The target was bacterial peptidyl-tRNA hydrolase, the enzyme that frees tRNA from unfinished peptide chains.

Target sequence: MDVETHDSTPGVKQVIIVNNALKLPKGKLAAQVAHAAVAAFLEADEPVQRDWLADGMPKIVLKADDEEKLLALEALAQAQAIPAYLVADAGKTVLAEGTITCLGLGPAVEDALDALTGDLKLL

The starting design was an 81-residue minibinder: SSLSAEERIKEMIKVAPNLYNSLERLLEYKAKKNPGSSFTKEKVRNILEEVKKAFAELIANGGTESDVREVYAEILEEVLQ

In silico complex, binder last:
Amino acid sequence: MDVETHDSTPGVKQVIIVNNALKLPKGKLAAQVAHAAVAAFLEADEPVQRDWLADGMPKIVLKADDEEKLLALEALAQAQAIPAYLVADAGKTVLAEGTITCLGLGPAVEDALDALTGDLKLL
Amino acid sequence: SSLSAEERIKEMIKVAPNLYNSLERLLEYKAKKNPGSSFTKEKVRNILEEVKKAFAELIANGGTESDVREVYAEILEEVLQ
Repeated sequence: MDVETHDSTPGVKQVIIVNNALKLPKGKLAAQVAHAAVAAFLEADEPVQRDWLADGMPKIVLKADDEEKLLALEALAQAQAIPAYLVADAGKTVLAEGTITCLGLGPAVEDALDALTGDLKLL
Repeated sequence: SSLSAEERIKEMIKVAPNLYNSLERLLEYKAKKNPGSSFTKEKVRNILEEVKKAFAELIANGGTESDVREVYAEILEEVLQ
């Protein structure tokens, strides 16, 4: 078995950003993050999807202070053609309908995601 | 590019609405959140009309998807200052 190199394909990951101003119960938070991961994945090109799946679906979960930060990051991601999906609450909870709960970014090249989200803390 | 003008327009019609909608959501949120700020409803409308005009001009002049995203990024940088 040959030694595998990591230089032939840039590393890809996904970044999920939670609206930390919302005090979501853990179960709701987990469901929203899962929604963001799947929906953002579906926006990515097939080769990037395959690489990310083969790498074990690497992802990190970060937090933002408010909805405005999520909207700004989504717009910035769109400017760079980075897969992005805003998850909105459907109004079946205590949240107002249309409240943005989290943002899924990627899968995409790690450096591009780091440039976009490097100022955010882990959840 | 090897794409015809009509094909380029169709591709940009798919990308441009997504970019426009993202900016619209951000600007409308800023206007609602900060009613005493410079982001009045009138200013938001004016920014969005200028974006539509800029995208239409790029498409009419043979601009690419990359050109549209670059103009969009410049607008975002100003909005986010």

The site lay along a helical stretch of the target, from Glu67 to Ala79, with Ala81 in a loop and Leu86 on a strand. It combined nonpolar residues (Leu71, Ala72, Ala75, Leu76 and Ala79) with polar ones (Glu67, Glu68, Glu74 and Gln78), and the binder met it with helices 1 and 3. All structures and effects described here were computed, not measured.

Each variant carried one swap in the binder and was compared with the parent, the best design up to that point.

## Leu76Gln

According to the structural model, Leu76Gln decreased binding sharply. The binder's Leu76, on helix 3, had rested against the target's Ala75 and Leu76. With glutamine there, the binder could not be placed reliably, perhaps because a polar amide suited that greasy surface poorly. The parent stayed.

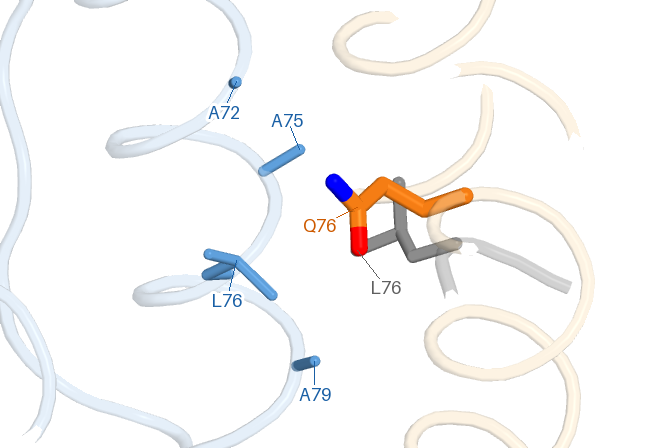
Leu76Gln near the target's Ala75 and Leu76, with the old side chain in gray, the new one in orange and target residues in blue. The close-ups each come from a single predicted structure, whose polar contacts are dashed; the discussion ignores those that don't recur across predictions.

## Tyr72Lys

The prediction was that Tyr72Lys weakened binding greatly. The tyrosine, also on helix 3, had covered the target's Ala79, whereas the lysine variant had no dependable docked position. A charge was probably a poor partner for alanine's methyl group, and the swap was dropped.

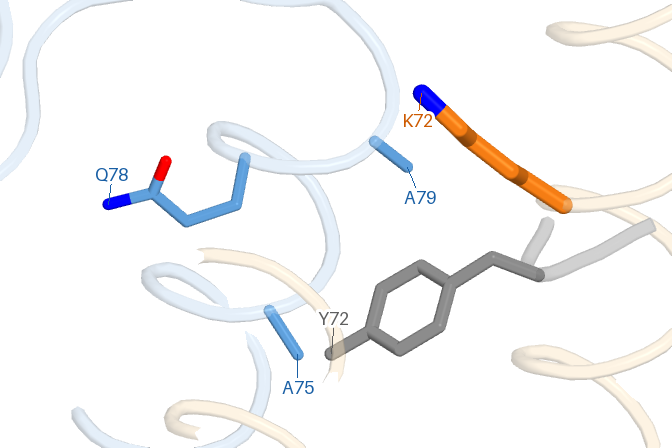
Tyr72Lys beside the target's Ala75, Gln78 and Ala79.

## Arg69Phe

The computed affinity with Arg69Phe trailed the parent's. From helix 3, the arginine had hydrogen-bonded to the backbone of the target's Gln78 and lain against Ala79 and Ala81. Phenylalanine kept the alanine contacts but could not donate the bond, suggesting that packing alone was not enough. Arginine stayed.

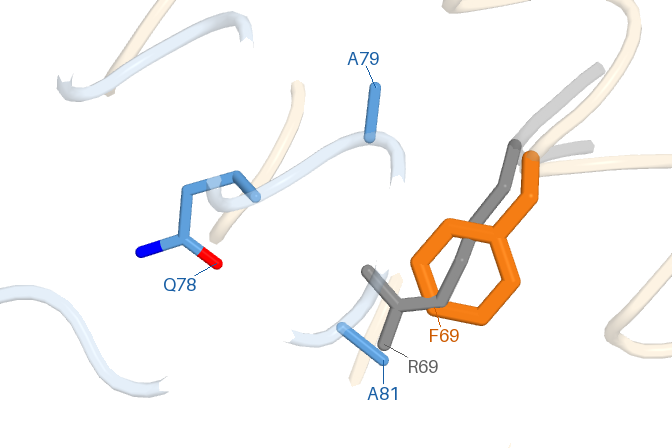
Arg69Phe with the target's Gln78, Ala79 and Ala81.

## Arg69Ala

The bottom line on Arg69Ala was poorer predicted binding. Alanine only grazed the target's Ala79, giving up both the arginine's hydrogen bond and its packing. The binder's Tyr72 gained a bond to the backbone of the target's Ala75, apparently too little to compensate, and the parent stood.

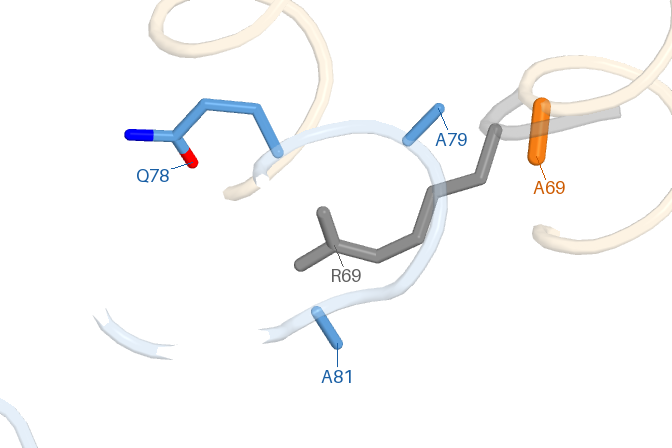
Arg69Ala facing the target's Gln78, Ala79 and Ala81.

## Leu80Tyr

With Leu80Tyr installed, the design was modelled as an inferior binder. Near the end of helix 3, the leucine had touched the target's Leu76, while tyrosine leaned on the target's Ala72 instead. The ring may have been a poor substitute for leucine-to-leucine packing, and it was not kept.

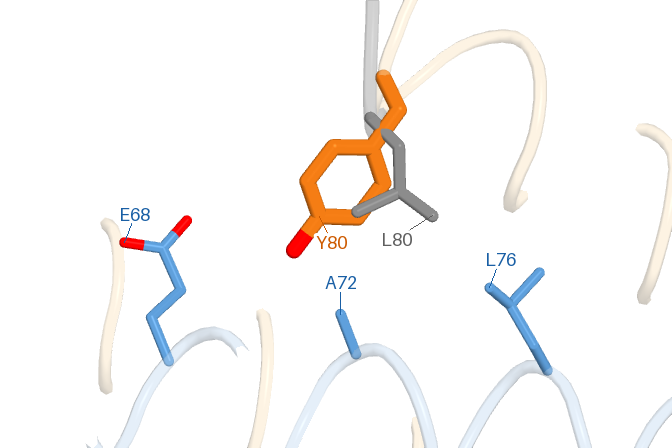
Leu80Tyr near the target's Ala72 and Leu76.

## Arg69Lys

In the model, Arg69Lys decreased binding greatly. Lysine kept the charge but lost the backbone hydrogen bond and only brushed the target's Gln78, Ala79 and Ala81. The binder's Tyr72 picked up contacts with the target's Ala75 backbone and Gln78, but the parent stayed. Arginine's reach and flat, hydrogen-bonding tip seemed to matter more than charge alone, though the contacts did not explain why lysine fared worse than alanine.

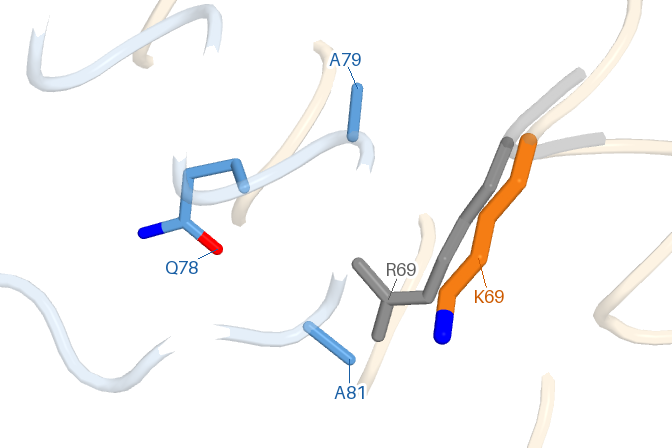
Arg69Lys alongside the target's Gln78, Ala79 and Ala81.

## Pro17Thr

The prediction was that Pro17Thr strengthened binding. Neither residue made lasting contact with the target, so direct interactions did not explain the gain. Proline lacks a backbone NH and can bend a helix, and replacing it may have helped helix 1 present its other side chains. This variant became the parent.

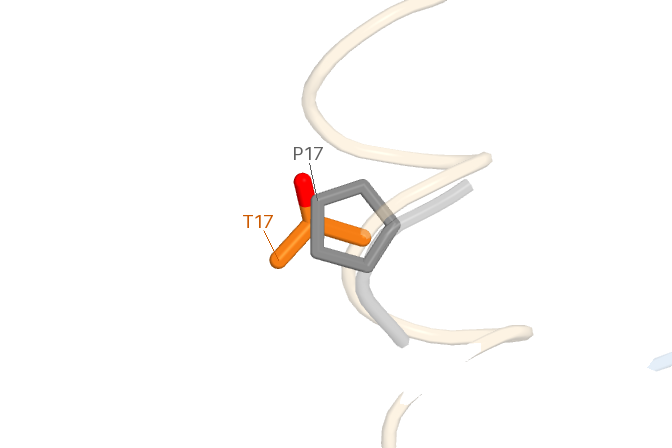
Pro17Thr, with no target residue close enough to be drawn.

## Tyr72Leu

The expected affinity with Tyr72Leu exceeded the parent's. In that parent, the tyrosine had lain against the target's Ala75 and Ala79, while leucine settled against Gln78 and Ala79. The binder's Lys30 also gained packing against the target's Glu68, as did its Leu80 against the target's Ala72. A smaller nonpolar side chain may have let the helices seat more snugly. The swap was carried forward with Thr17.

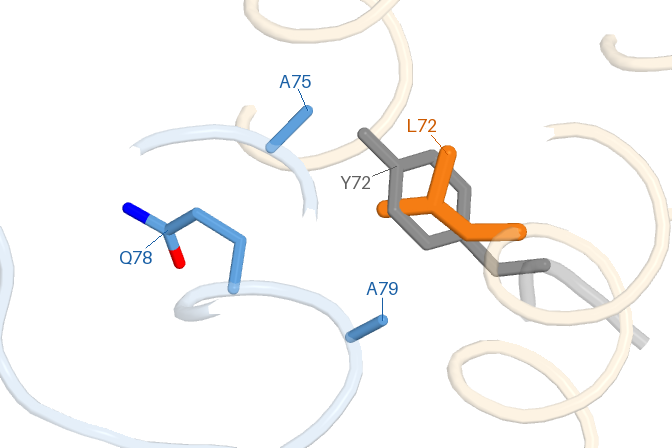
Tyr72Leu beside the target's Ala75, Gln78 and Ala79.

## Leu26Thr

For Leu26Thr, the bottom line was poorer computed binding. The leucine on helix 1 had covered the target's Leu71 and Ala72. Threonine traded that packing for a hydrogen bond to the Leu71 backbone, and the binder's Lys30 lost its packing and salt bridge with the target's Glu68. The new bond apparently did not repay those losses, so leucine stayed.

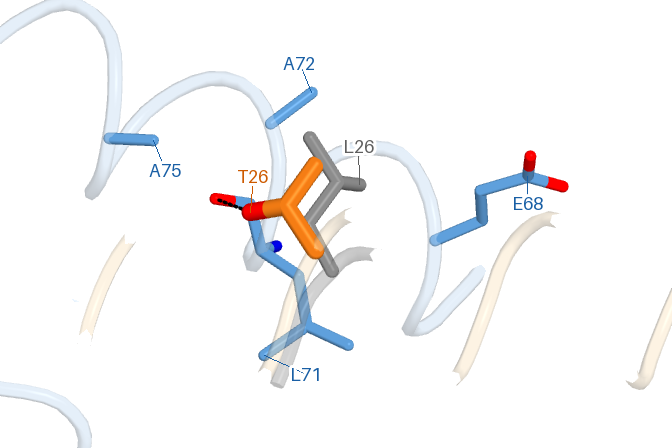
Leu26Thr near the target's Glu68, Leu71 and Ala72.

## Leu72Lys

With Leu72Lys in place, the design was predicted to be a far inferior binder. Lysine still reached the target's Ala79 but no longer lay against Gln78, and the binder's Arg69 lost its bond to the Gln78 backbone. Like Tyr72Lys, this suggested that the position was ill suited to a positive charge. The parent was retained.

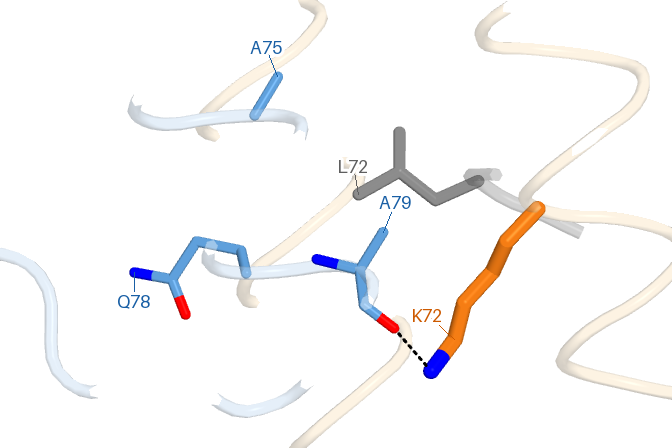
Leu72Lys with the target's Ala75, Gln78 and Ala79.

## Leu76Trp

According to the model, Leu76Trp cut binding severely. Tryptophan kept contact with the target's Leu76 but exchanged Ala75 for Ala72. The binder's Leu19 gained contact with the target's Ala79, but its Leu72 came away from Gln78 and its Leu80 from the target's Ala72 and Leu76. The bulky ring probably displaced its neighbors, and the swap was dropped.

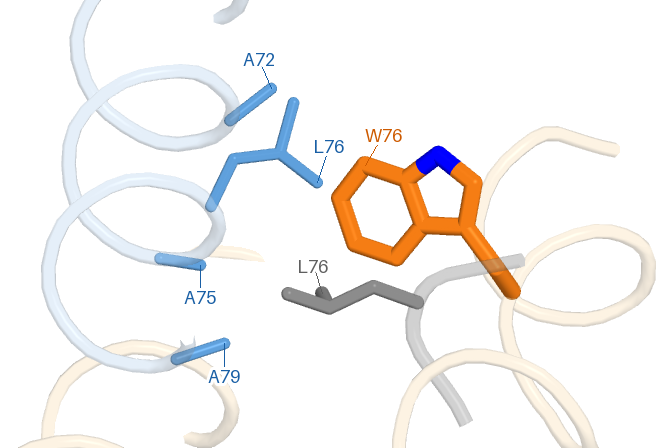
Leu76Trp among the target's Ala72, Ala75, Leu76 and Ala79.

## Ser22Arg

The forecast was that Ser22Arg weakened binding substantially. The serine on helix 1 had hydrogen-bonded to the target's Glu74 and nestled against Ala75. Arginine lay along Glu74 and Gln78 and formed a salt bridge to Glu74, but the binder's Arg25 lost its own bridge to that glutamate.

New contacts from the binder's Asn18 to the target's Gln78, and from Arg25 to Leu71, did not rescue the variant. The long side chain seemed to displace an existing partner while giving up serine's close fit. The parent stayed.

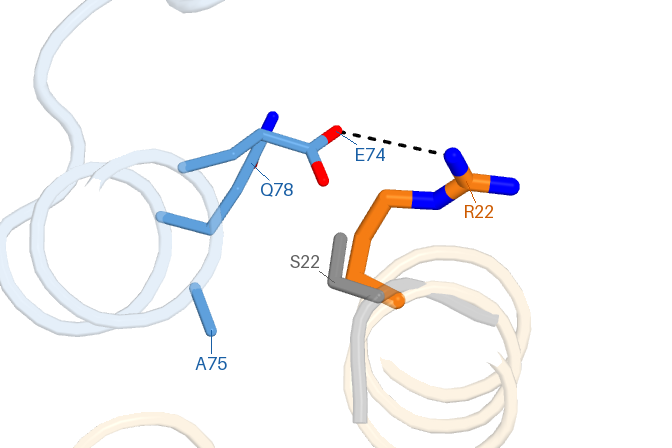
Ser22Arg near the target's Glu74, Ala75 and Gln78.

## Leu76His

The modelled affinity with Leu76His fell far short of the parent's. Histidine touched the target's Leu76 but not Ala75, and the binder's Leu72 lost contact with the target's Gln78. Taken with glutamine and tryptophan, this suggested that the position needed both leucine's shape and its nonpolar character. Leucine remained.

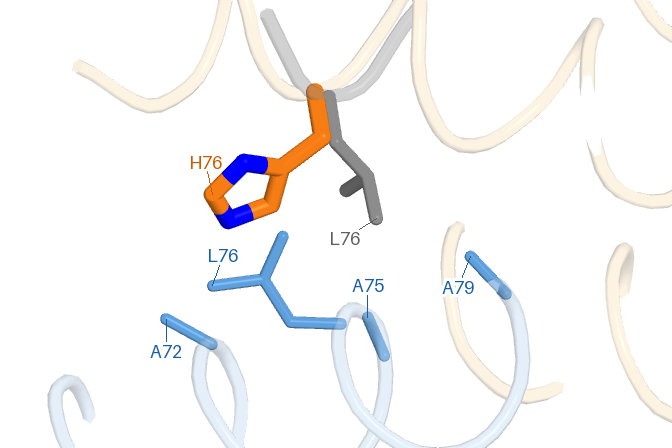
Leu76His facing the target's Ala75 and Leu76.

## Ala73Gly

The bottom line on Ala73Gly was essentially unaffected predicted binding. Alanine and glycine alike only skimmed the target's Ala79 from helix 3, so the methyl group probably contributed little to the interface. The parent was kept.

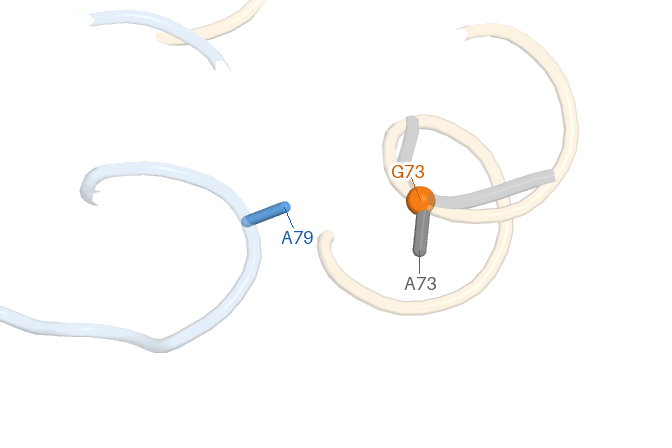
Ala73Gly near the target's Ala79.

## Lys30Asn

With Lys30Asn installed, the design was computed to be a much poorer binder. The lysine on helix 1 had lain along the target's Glu68 and formed a salt bridge with it. The asparagine variant gave no trustworthy arrangement of the complex, plausibly because a short, neutral side chain could not replace that pairing. Lysine stayed.

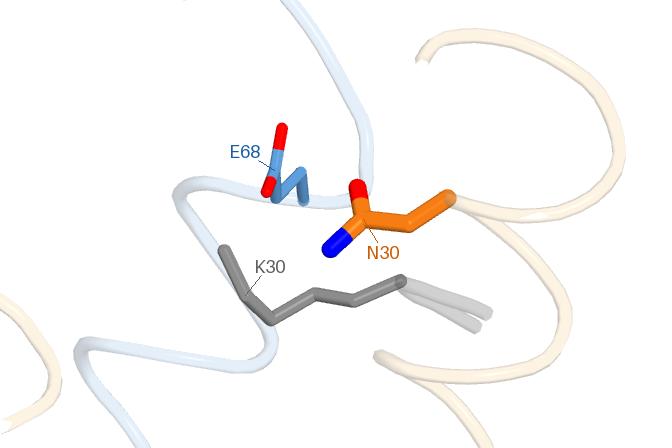
Lys30Asn beside the target's Glu68.

## Ala73Lys

According to the structural model, Ala73Lys left binding about the same. Like alanine, lysine made only glancing contact with the target's Ala79. Tolerance of both glycine and a long, charged side chain suggested a position at the margin of the interface. The swap was not adopted.

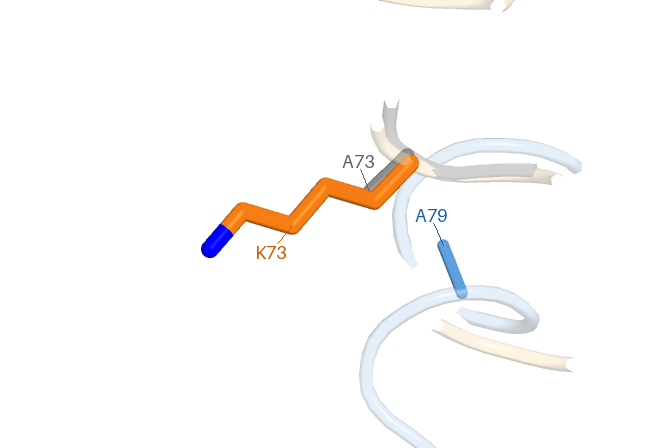
Ala73Lys near the target's Ala79.

## Ser22Asp

The prediction was that Ser22Asp weakened binding greatly. Aspartate gave up serine's hydrogen bond and its contact with the target's Ala75, and pressed a negative charge against the target's Glu74. The binder's Arg25 again lost its bridge to Glu74 and touched Leu71. Repulsion probably contributed, but since arginine had also fared badly, the position seemed to favor something small and neutral. Serine stayed.

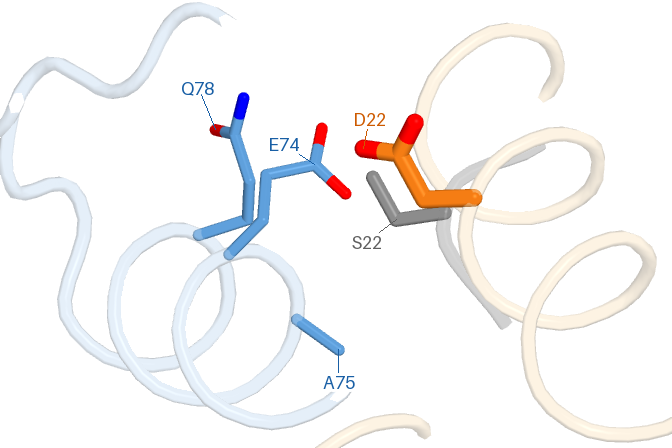
Ser22Asp with the target's Glu74, Ala75 and Gln78.

## Leu19Tyr

The predicted affinity with Leu19Tyr was below the parent's. Both side chains met the target's Gln78 from helix 1, but the surrounding contacts shifted. The binder's Ser22 gained a hydrogen bond to Gln78 while losing its packing on the target's Ala75, and the binder's Arg69 lost its bond to the Gln78 backbone. The larger ring may have crowded this corner, and it was not kept.

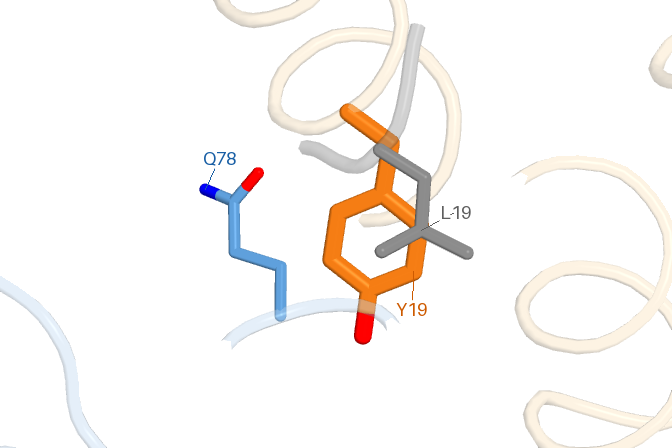
Leu19Tyr beside the target's Gln78.

## The final design

The best design carried Pro17Thr and Tyr72Leu. It had a confidently modelled interface and was predicted to bind far better than the starting design.

Final sequence: SSLSAEERIKEMIKVATNLYNSLERLLEYKAKKNPGSSFTKEKVRNILEEVKKAFAELIANGGTESDVREVLAEILEEVLQ

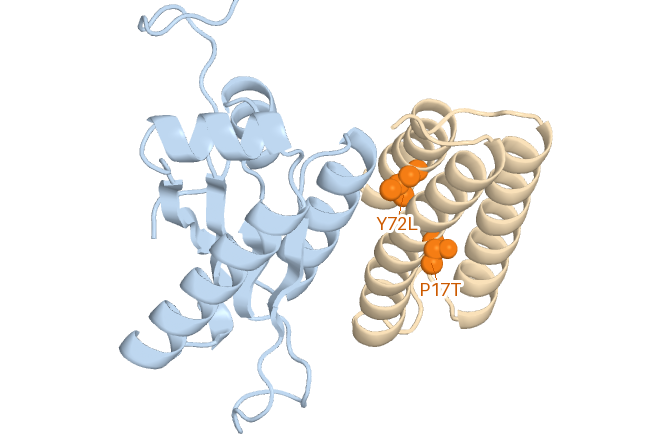
The final complex, with the target in pale blue, the binder in pale orange and the side chains changed by Pro17Thr and Tyr72Leu as orange spheres.

The predictions favored leucines against the target's nonpolar surface: binder position 26 on Leu71 and Ala72, position 72 on Gln78 and Ala79, position 76 on Ala75 and Leu76, and position 80 on Ala72 and Leu76. Leucine was also preferred at binder position 19, against the target's Gln78.

Around that core, they favored specific polar partners: a small, neutral Ser22 for the target's Glu74, a long, positive Lys30 for Glu68, and Arg69 for the Gln78 backbone. The binder's Arg25, on the target's Glu74 and Leu86, and its Tyr29, on Glu67, Glu68 and Leu71, also carried the interface but were never varied. Binder position 73 was permissive, and threonine was preferred to proline at 17.

What the predictions disfavored was aromatic bulk at binder positions 19, 72, 76 and 80, polar or charged replacements at 26, 72 and 76, and a charge of either sign at 22. A new hydrogen bond or salt bridge brought no predicted benefit when it came at the cost of established contacts.